The target is an archaeal RNA-binding protein.

Target sequence: MPMKRYYARKDYIVKLKKSIPELFQTLIPKKGKVEIGKKNDNLFIIIDGEILFFEYNGEYIPTLKAIMKLGIEIDKKYVTVDRGAIPHITSGADIMRPGVVDYDKRIKKGEIVIVKEENYGKPIAIGKALWNGEEFENKKKGKCVKNLHYVGDKIWKL

Starting minibinder sequence: DEKDVPKYFSRFYAAYLQGDEEKAKKILDAVPTKKEVIAELKTYAKAFGDKDLEKLLEKYENQ

Folding the sequences together gives this model.
């Protein structure tokens, strides 16, 4: 079934902008074409014909397309994974601590994090931190980031 | 699934990111939906400005 789309009202756009990290707020236009897309029980925010955010448990999560649209080097709120982890993460696996080779020590539990791979520094997933930054330093095993969205998943293509 | 384009896209991209060009080519050569997977990868590479991936995909498309 095709996605049902309609333009967002101004009050919705104001609330949306306040609900996302400051870094991504520049992607929300002051005027014009913010669309809400609905498919099944899933809600998407569409800007310039691209899905830039999706709703997850009452939060708006940026997509990988949103990360790329910012066009900035990812040096905050990131977790970098080794080569062996890449195929698991691009198949939807959560991020396990042994696969993590670098991270932003300022991460707080519950924050949205960008999962990068170690070879080229490309973002491959968007996740939710299950740990604070100090836990990455002190723990050597366990699930540390929940995988919410990855390269090639069902929301990758409209 | 022969029409599972997102699955083969993800497998190819993972191999590419691992630096394993031979494995990436094998994945594309083995899929019945090679044309669709290449088209999807080109859209991704263009949108993100990944010129190295664009060049690699052009190479595989012409084989």
């Amino acid at each position: 079934m095709p996605m049902k789309r309609y333009y967002a009202r101004k009050d919705y756009i104001v609330k949306l902008k306040k609900s996302i990290p400051e870094l991504f707020q520049t992607l929300i236009p002051k005027k014009g074409k913010v669309e809400i897309g609905k498919k099944n029980d899933n809600l998407f925010i569409i800007i310039d014909g691209e899905i830039l955010f999706f709703e997850y448990n009452g939060e708006y999560i940026p997509t990988l397309k949103a990360i790329m649209k910012l066009g900035i080097e990812i040096d905050k709120k990131y977790v970098t994974v080794d080569r062996g982890a890449i195929p698991h993460i691009t198949s939807g696996a959560d991020i396990m601590r042994p696969g993590v080779v670098d991270y932003d020590k300022r991460i707080k539990k519950g924050e949205i994090v960008i999962v990068k791979e170690e070879n080229y520094g490309k973002p491959i997933a968007i996740g939710k931190a299950l740990w604070n930054g100090e836990e990455f330093e002190n723990k050597k095993k366990g699930k540390c980031v929940k995988n919410l969205h990855y390269v090639g998943d069902k929301i990758w293509k409209l | 699934d022969e029409k599972d384009v997102p699955k083969y896209f993800s497998r190819f991209y993972a191999a590419y990111l691992q630096g394993d060009e031979e494995k990436a080519k094998k994945i594309l050569d083995a899929v019945p939906t090679k044309k669709e997977v290449i088209a999807e990868l080109k859209t991704y590479a263009k949108a993100f400005g990944d010129k190295d991936l664009e060049k690699l995909l052009e190479k595989y498309e012409n084989q």

Nothing here has been tested in a laboratory: all structures and effects on binding are computed predictions.

## Round 1

Problem: What does P6L, in the binder's first helix, do to the starting design?

Solution: It is predicted to strengthen binding, and this variant becomes the parent, the design that later mutations build on. Pro6 only grazes the target's Gly152, whereas leucine rests against both Gly152 and Lys157. The longer nonpolar side chain probably covers this target loop better.

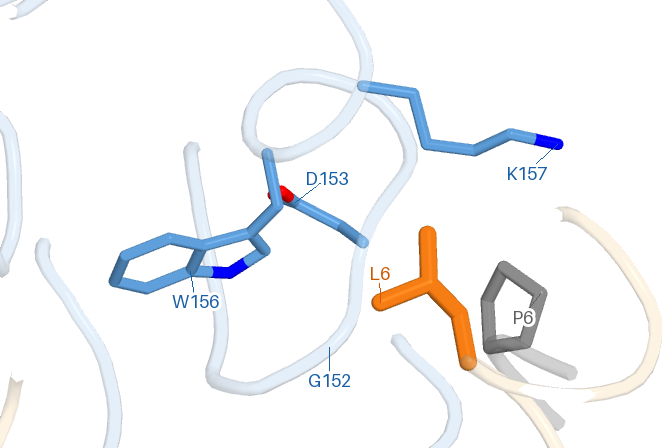
P6L beside target Gly152, Asp153, Trp156 and Lys157, with the old side chain gray, the new one orange and target residues blue. Each close-up shows one of several predicted models, with close polar atoms joined by dashes; the discussion ignores those that don't recur across predictions.

## Round 2

Problem: How does Q18I, farther along helix 1, compare with the parent?

Solution: It underperforms in silico and is dropped. Gln18 hydrogen-bonds to the backbone of target Arg83 and lies against Arg83 and Pro87. The variant cannot be placed reliably, but isoleucine's side chain cannot make that bond, a plausible cost.

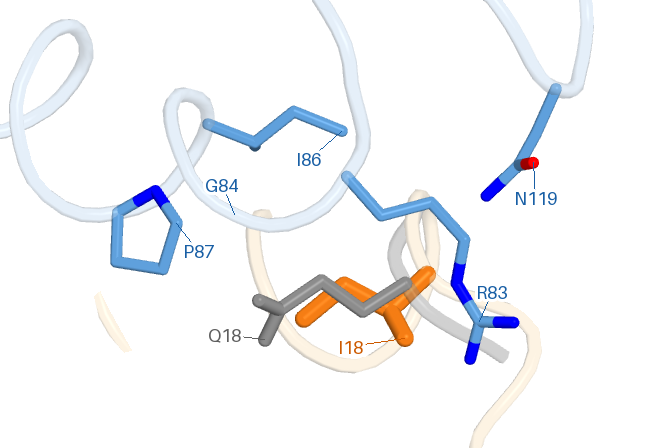
Q18I with target Arg83, Ile86 and Pro87.

## Round 3

Problem: What if Q18I is joined by Y44S in helix 3 and K55A in helix 4?

Solution: Computed binding goes down, so the parent stays. Ile18 touches target Pro87 and makes a backbone hydrogen bond to Asn119, but loses Arg83. Ser44 keeps tyrosine's contact with target Trp156 and adds a hydrogen bond, while position 55 stays off the interface. Binder Leu6 and Ala14 also lose contacts, though Phe9 gains Trp156. Given round 2, Q18I may explain the decline.

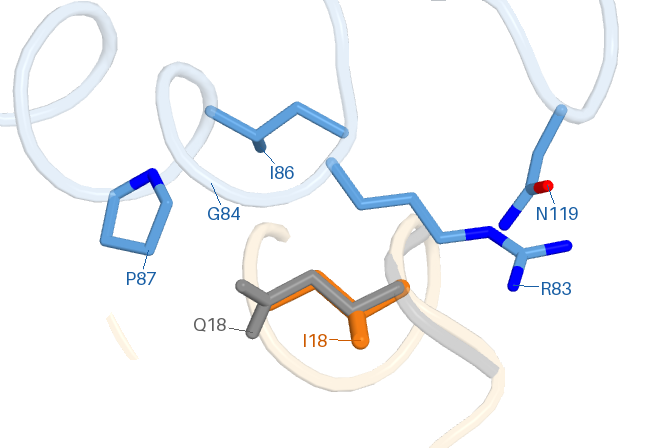
Q18I near target Arg83, Pro87 and Asn119.

## Round 4

Problem: Does R11K, exchanging positive side chains in helix 1, matter?

Solution: Predicted binding is essentially unchanged, and the mutation is not kept. Neither arginine nor lysine makes lasting contact with the target.

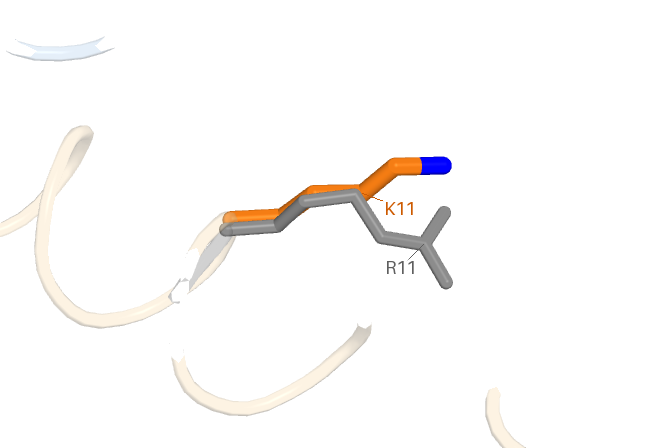
R11K, with no target residue close enough to draw.

## Round 5

Problem: E40L replaces an acid in helix 3 with a nonpolar residue. What follows?

Solution: The variant is predicted to bind more weakly and is set aside. Glu40 has no steady partner in this parent, and leucine only brushes target Trp156. Binder Tyr44 and Phe48 even gain contacts, with target Val151 and Pro123 respectively, so the contacts do not explain the decline.

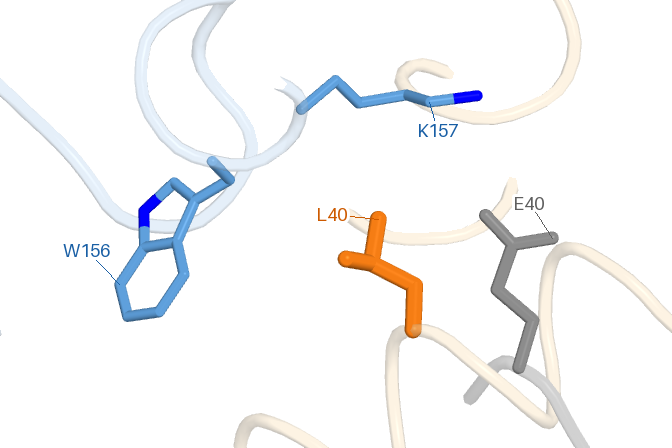
E40L beside target Trp156 and Lys157.

## Round 6

Problem: What comes of combining E2L and L17S in helix 1 with F48N in helix 3?

Solution: The combination is expected to reduce affinity sharply and is discarded. In the parent, Glu2 touches target Lys157; Leu17 nestles among Ile86, Glu117, Tyr120 and Lys122; and Phe48 covers Leu64, Met68, Val151 and Trp156. The variant has no dependable bound structure. Making both hydrophobic anchors smaller and polar is a likely cause, though no mutation is isolated.

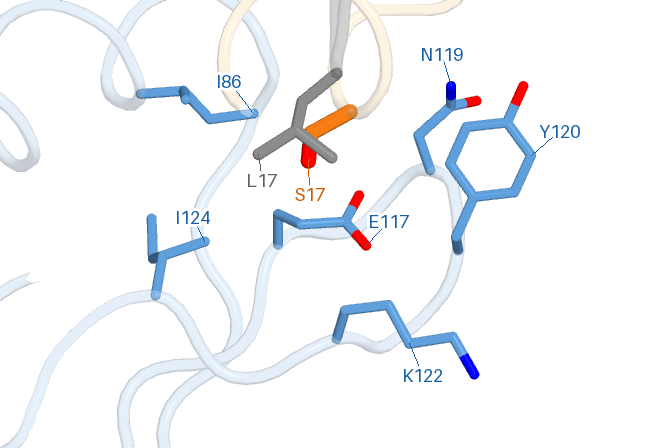
L17S among target Ile86, Glu117, Tyr120 and Lys122.

## Round 7

Problem: What is the effect of K3N, near the start of helix 1?

Solution: Computed binding holds about level, and the parent stays. Lys3 scarcely reaches target Lys157 and asparagine has no stable contact, so little seems to be at stake.

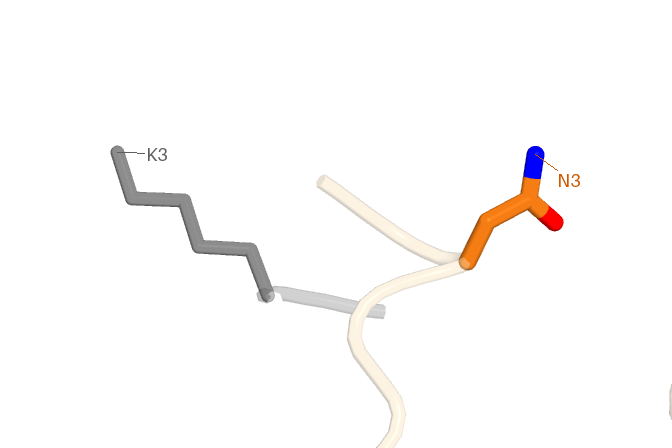
K3N, with the old binder overlaid on the new pose and no target residue close enough to draw.

## Round 8

Problem: How does helix 3 respond to Y44S, A47E and F48M together?

Solution: This variant outperforms the parent in silico, and all three mutations are carried forward. Ser44 again adds a hydrogen bond to target Trp156. Where Ala47 only skimmed target Met68, glutamate forms a salt bridge with Lys65. Met48 retains target Met68 and Trp156 but gives up Leu64 and Val151. Binder Phe9 and Glu40 also gain contact with Trp156 and Lys157, respectively. Polar pairing around a preserved hydrophobic patch may account for the gain, but no single mutation can be credited.

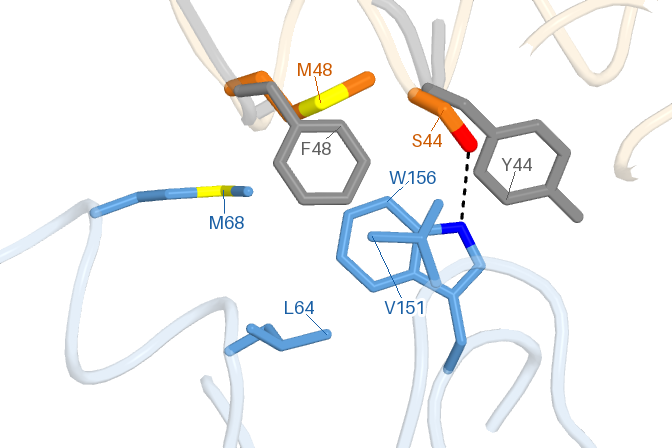
F48M and Y44S with target Leu64, Met68, Val151 and Trp156.

## Round 9

Problem: What happens with F9D in helix 1, S44E in helix 3 and D50E in the following loop?

Solution: Computed binding goes down steeply, and none is kept. The parent's Phe9 lies on target Val151, Gly152 and Trp156, Ser44 hydrogen-bonds to Trp156, and Asp50 pairs with Lys122. The variant's placement is too uncertain to read. Burying new acids against a nonpolar patch would be costly, though blame cannot be apportioned.

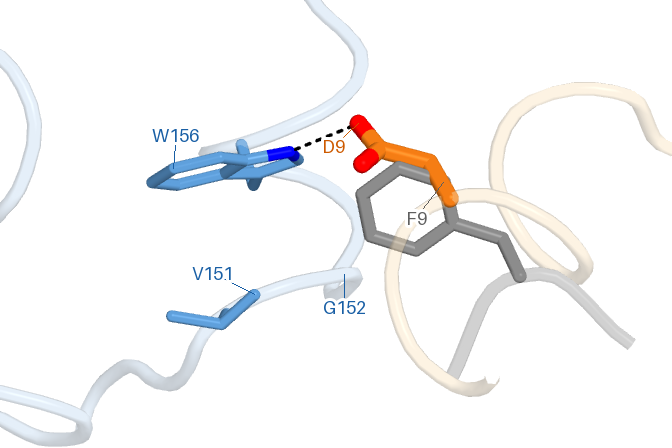
F9D facing target Val151, Gly152 and Trp156.

## Round 10

Problem: How does Q18I fare alone in the current parent?

Solution: It is predicted to weaken binding and is dropped. Glutamine touches target Arg83, Ile86 and Pro87, while isoleucine keeps only Pro87, and binder Ala14 loses Ile86 too. The missing hydrogen bond to the Arg83 backbone is again a likely cost.

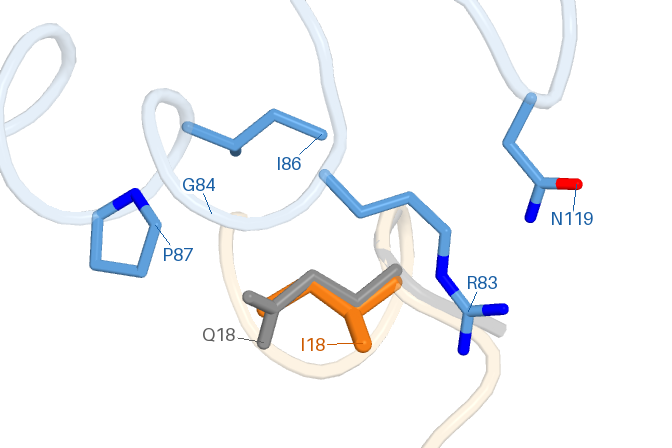
Q18I alongside target Arg83, Ile86 and Pro87.

## Round 11

Problem: What do L6V in helix 1 and E40R and M48Q in helix 3 do together?

Solution: The variant is predicted to bind much more weakly, so the parent stands. The shorter Val6 keeps target Lys157 but loses Gly152. Glu40 forms a salt bridge with Lys157 in this parent, which the like-charged arginine cannot do. Gln48 still meets target Met68 and Trp156, but brings a polar amide to them. Binder Ser44 loses Trp156 and Glu47 loses Lys65, and new contacts by binder Tyr16 and Asp50 apparently cannot compensate. The damage may be shared among the mutations.

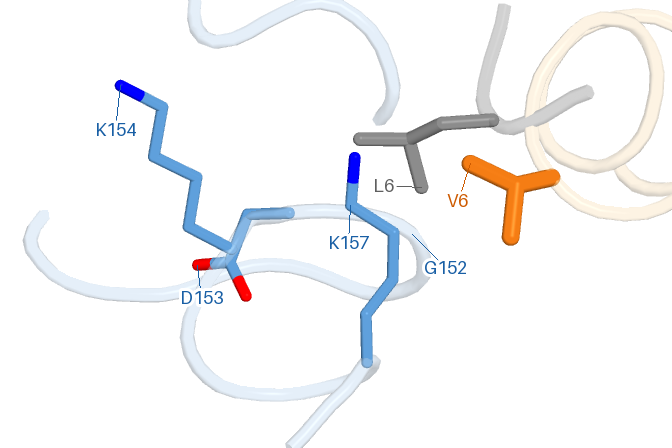
L6V near target Gly152 and Lys157.

## Round 12

Problem: Y13F removes a hydroxyl from helix 1. What is the result?

Solution: It is expected to reduce affinity, and Tyr13 stays. Both rings rest on target Val151, so the contacts leave the difference unexplained. The hydroxyl may matter, though no hydrogen bond to the target is seen.

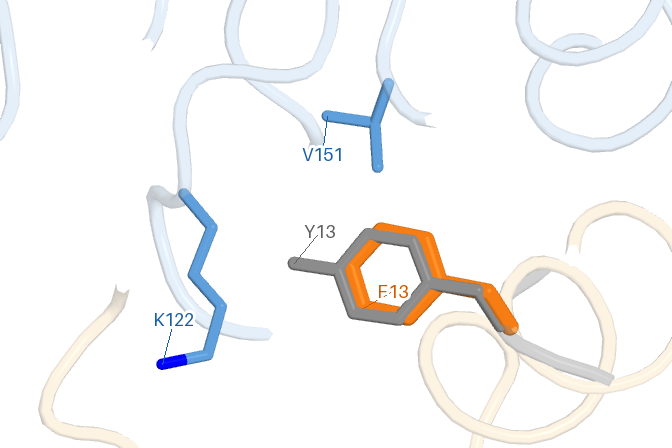
Y13F with target Lys122 and Val151.

## Round 13

Problem: What about a flexible side chain there, with Y13M?

Solution: This variant underperforms in silico and is not adopted. Methionine does not maintain tyrosine's contact with target Val151, and binder Ala14 loses target Ile86. Tyrosine's shape presumably suits this surface better.

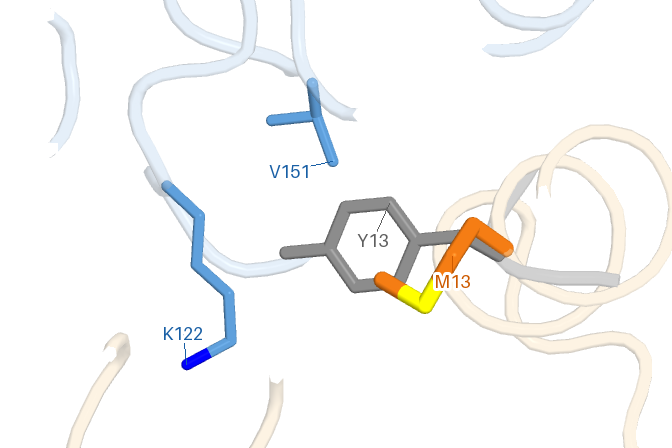
Y13M with target Lys122 and Val151.

## Round 14

Problem: How does M48A, in helix 3, affect the design?

Solution: Computed binding goes down, and Met48 is retained. Alanine still touches target Met68 but no longer reaches Trp156, although binder Glu2 picks up target Lys157. This position probably needs enough nonpolar bulk to span Met68 and Trp156.

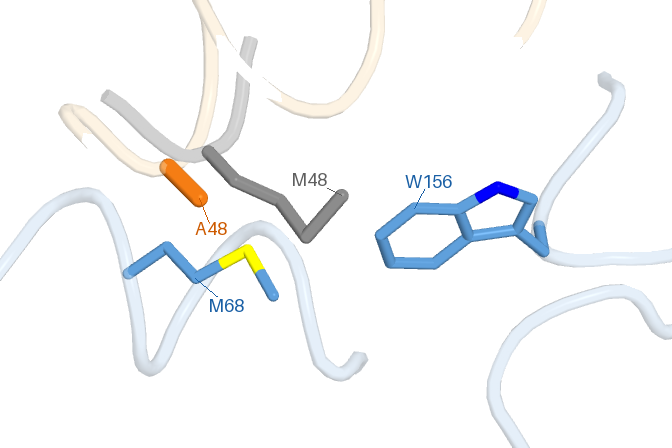
M48A beside target Met68 and Trp156.

## Round 15

Problem: What does Q18M do in helix 1?

Solution: It is predicted to weaken binding and is left behind. Methionine preserves the packing against target Arg83, Ile86 and Pro87, but lacks the hydrogen bond to the Arg83 backbone. Isoleucine lacks it too, which points to glutamine's amide as the useful feature.

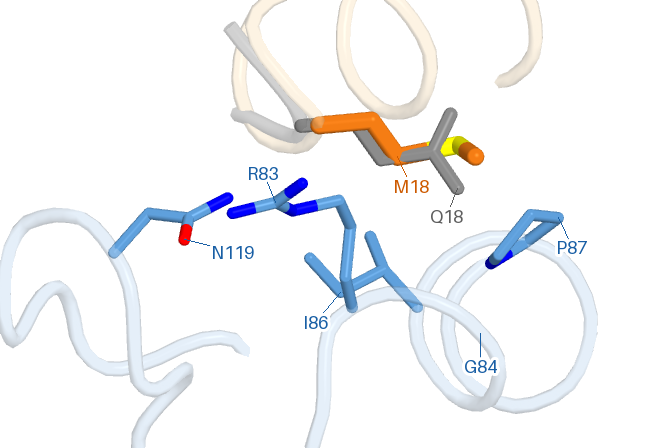
Q18M against target Arg83, Ile86 and Pro87.

## Round 16

Problem: What results from L6Y and F9L in helix 1, plus E47Y in helix 3?

Solution: The set is expected to reduce affinity, so the parent remains. Tyr6 adds target Trp156 to leucine's contacts, but Leu9 only grazes the patch that phenylalanine covered. Tyr47 trades the salt bridge with target Lys65 for a hydrogen bond to its backbone and packing on Glu50, Lys65, Met68 and Lys69. Binder Glu40 loses Lys157, and Ser44 loses its hydrogen bond. The added aromatic surface seemingly cannot offset these losses, though the mutations cannot be judged separately.

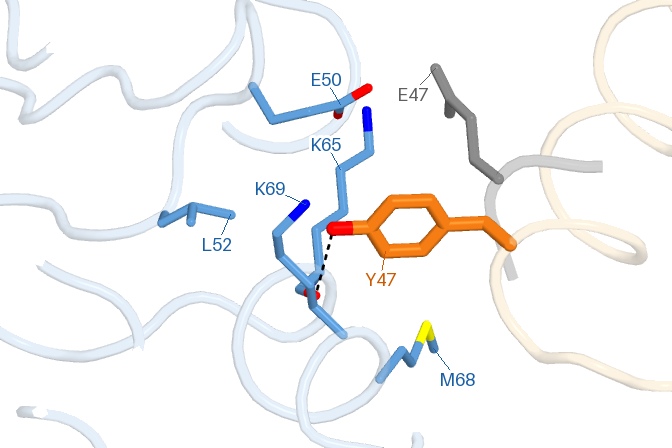
E47Y with target Glu50, Lys65, Met68 and Lys69.

## Round 17

Problem: How does Y13V, a smaller branched residue in helix 1, compare?

Solution: It is predicted to bind more weakly and is dropped. Valine hardly reaches target Val151, on which tyrosine rests. Size may contribute, but since phenylalanine also falls short, it cannot be the whole story.

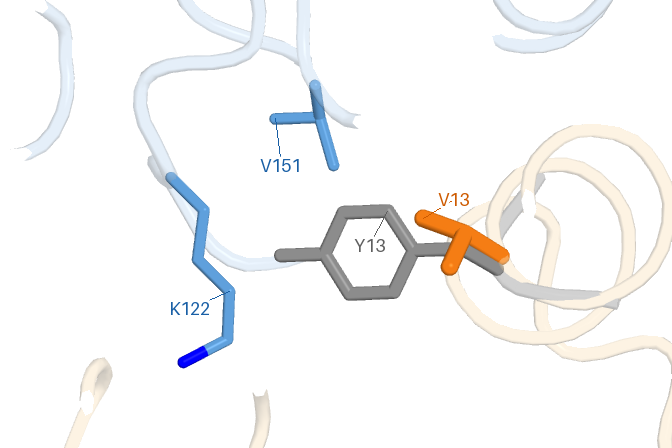
Y13V with target Lys122 and Val151.

## Round 18

Problem: L57A shortens a side chain in helix 4. What happens?

Solution: It is expected to enhance affinity greatly, and the variant becomes the parent. Neither leucine nor alanine has steady contact with the target, so the interface offers no explanation. Alanine might alter how the binder's own helices settle together, but that is conjecture.

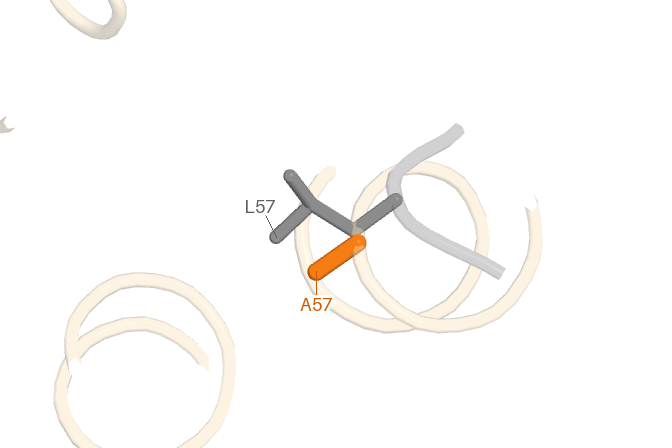
L57A, with no target residue close enough to draw.

## Round 19

Problem: What does R11K do in helix 1 of this parent?

Solution: Predicted binding stays about the same, and Arg11 remains. Neither residue engages the target steadily, and a contact gained between binder Leu17 and target Tyr120 makes no evident difference.

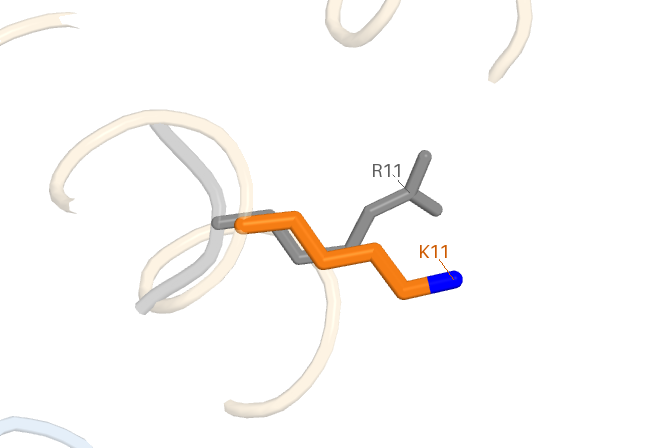
R11K, with no target residue near enough to show.

## The final design

The best design is the round 18 variant, carrying P6L, Y44S, A47E, F48M and L57A. It is predicted to bind far more tightly than the starting design, with a confidently modelled interface.

Final sequence: DEKDVLKYFSRFYAAYLQGDEEKAKKILDAVPTKKEVIAELKTSAKEMGDKDLEKLAEKYENQ

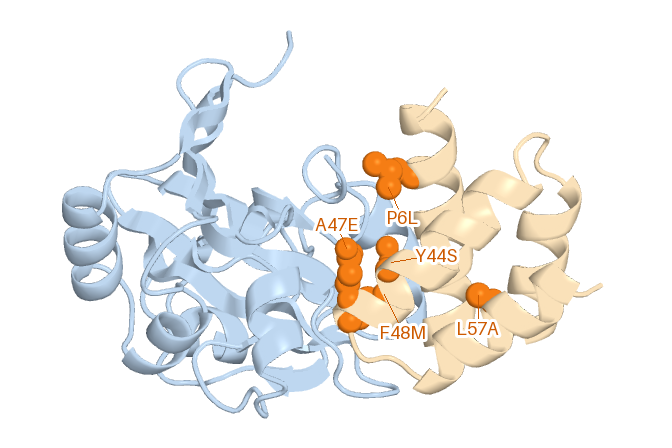
The final complex, with the target pale blue, the binder pale orange and side chains that differ from the start as orange spheres.

## What this target wants

The predictions favor nonpolar cover for the target's Val151–Lys157 loop and Met68: leucine at binder position 6, phenylalanine at 9, tyrosine specifically at 13, and a sizeable hydrophobic residue such as methionine at 48. Binder Ala14 and Leu17 cover target Ile86, and Ser10 hydrogen-bonds to the Val151 backbone. Evidence for positions 9 and 17 comes only from combined mutations, and 10 and 14 are never varied.

Around this core, they favor polar partners: binder Gln18 for the target's Arg83 backbone, Ser44 for Trp156, and acids at 40, 47 and 50 for Lys157, Lys65 and Lys122. Of these, only 18 and 40 are tested singly. Away from the interface, alanine is strongly favored over leucine at 57.

The predictions argue against replacing binder Tyr13, making 18 or 40 nonpolar, or shrinking 48 to alanine. Less directly, they discourage polar or charged residues at 9, 17 and 48, and a positive charge at 40.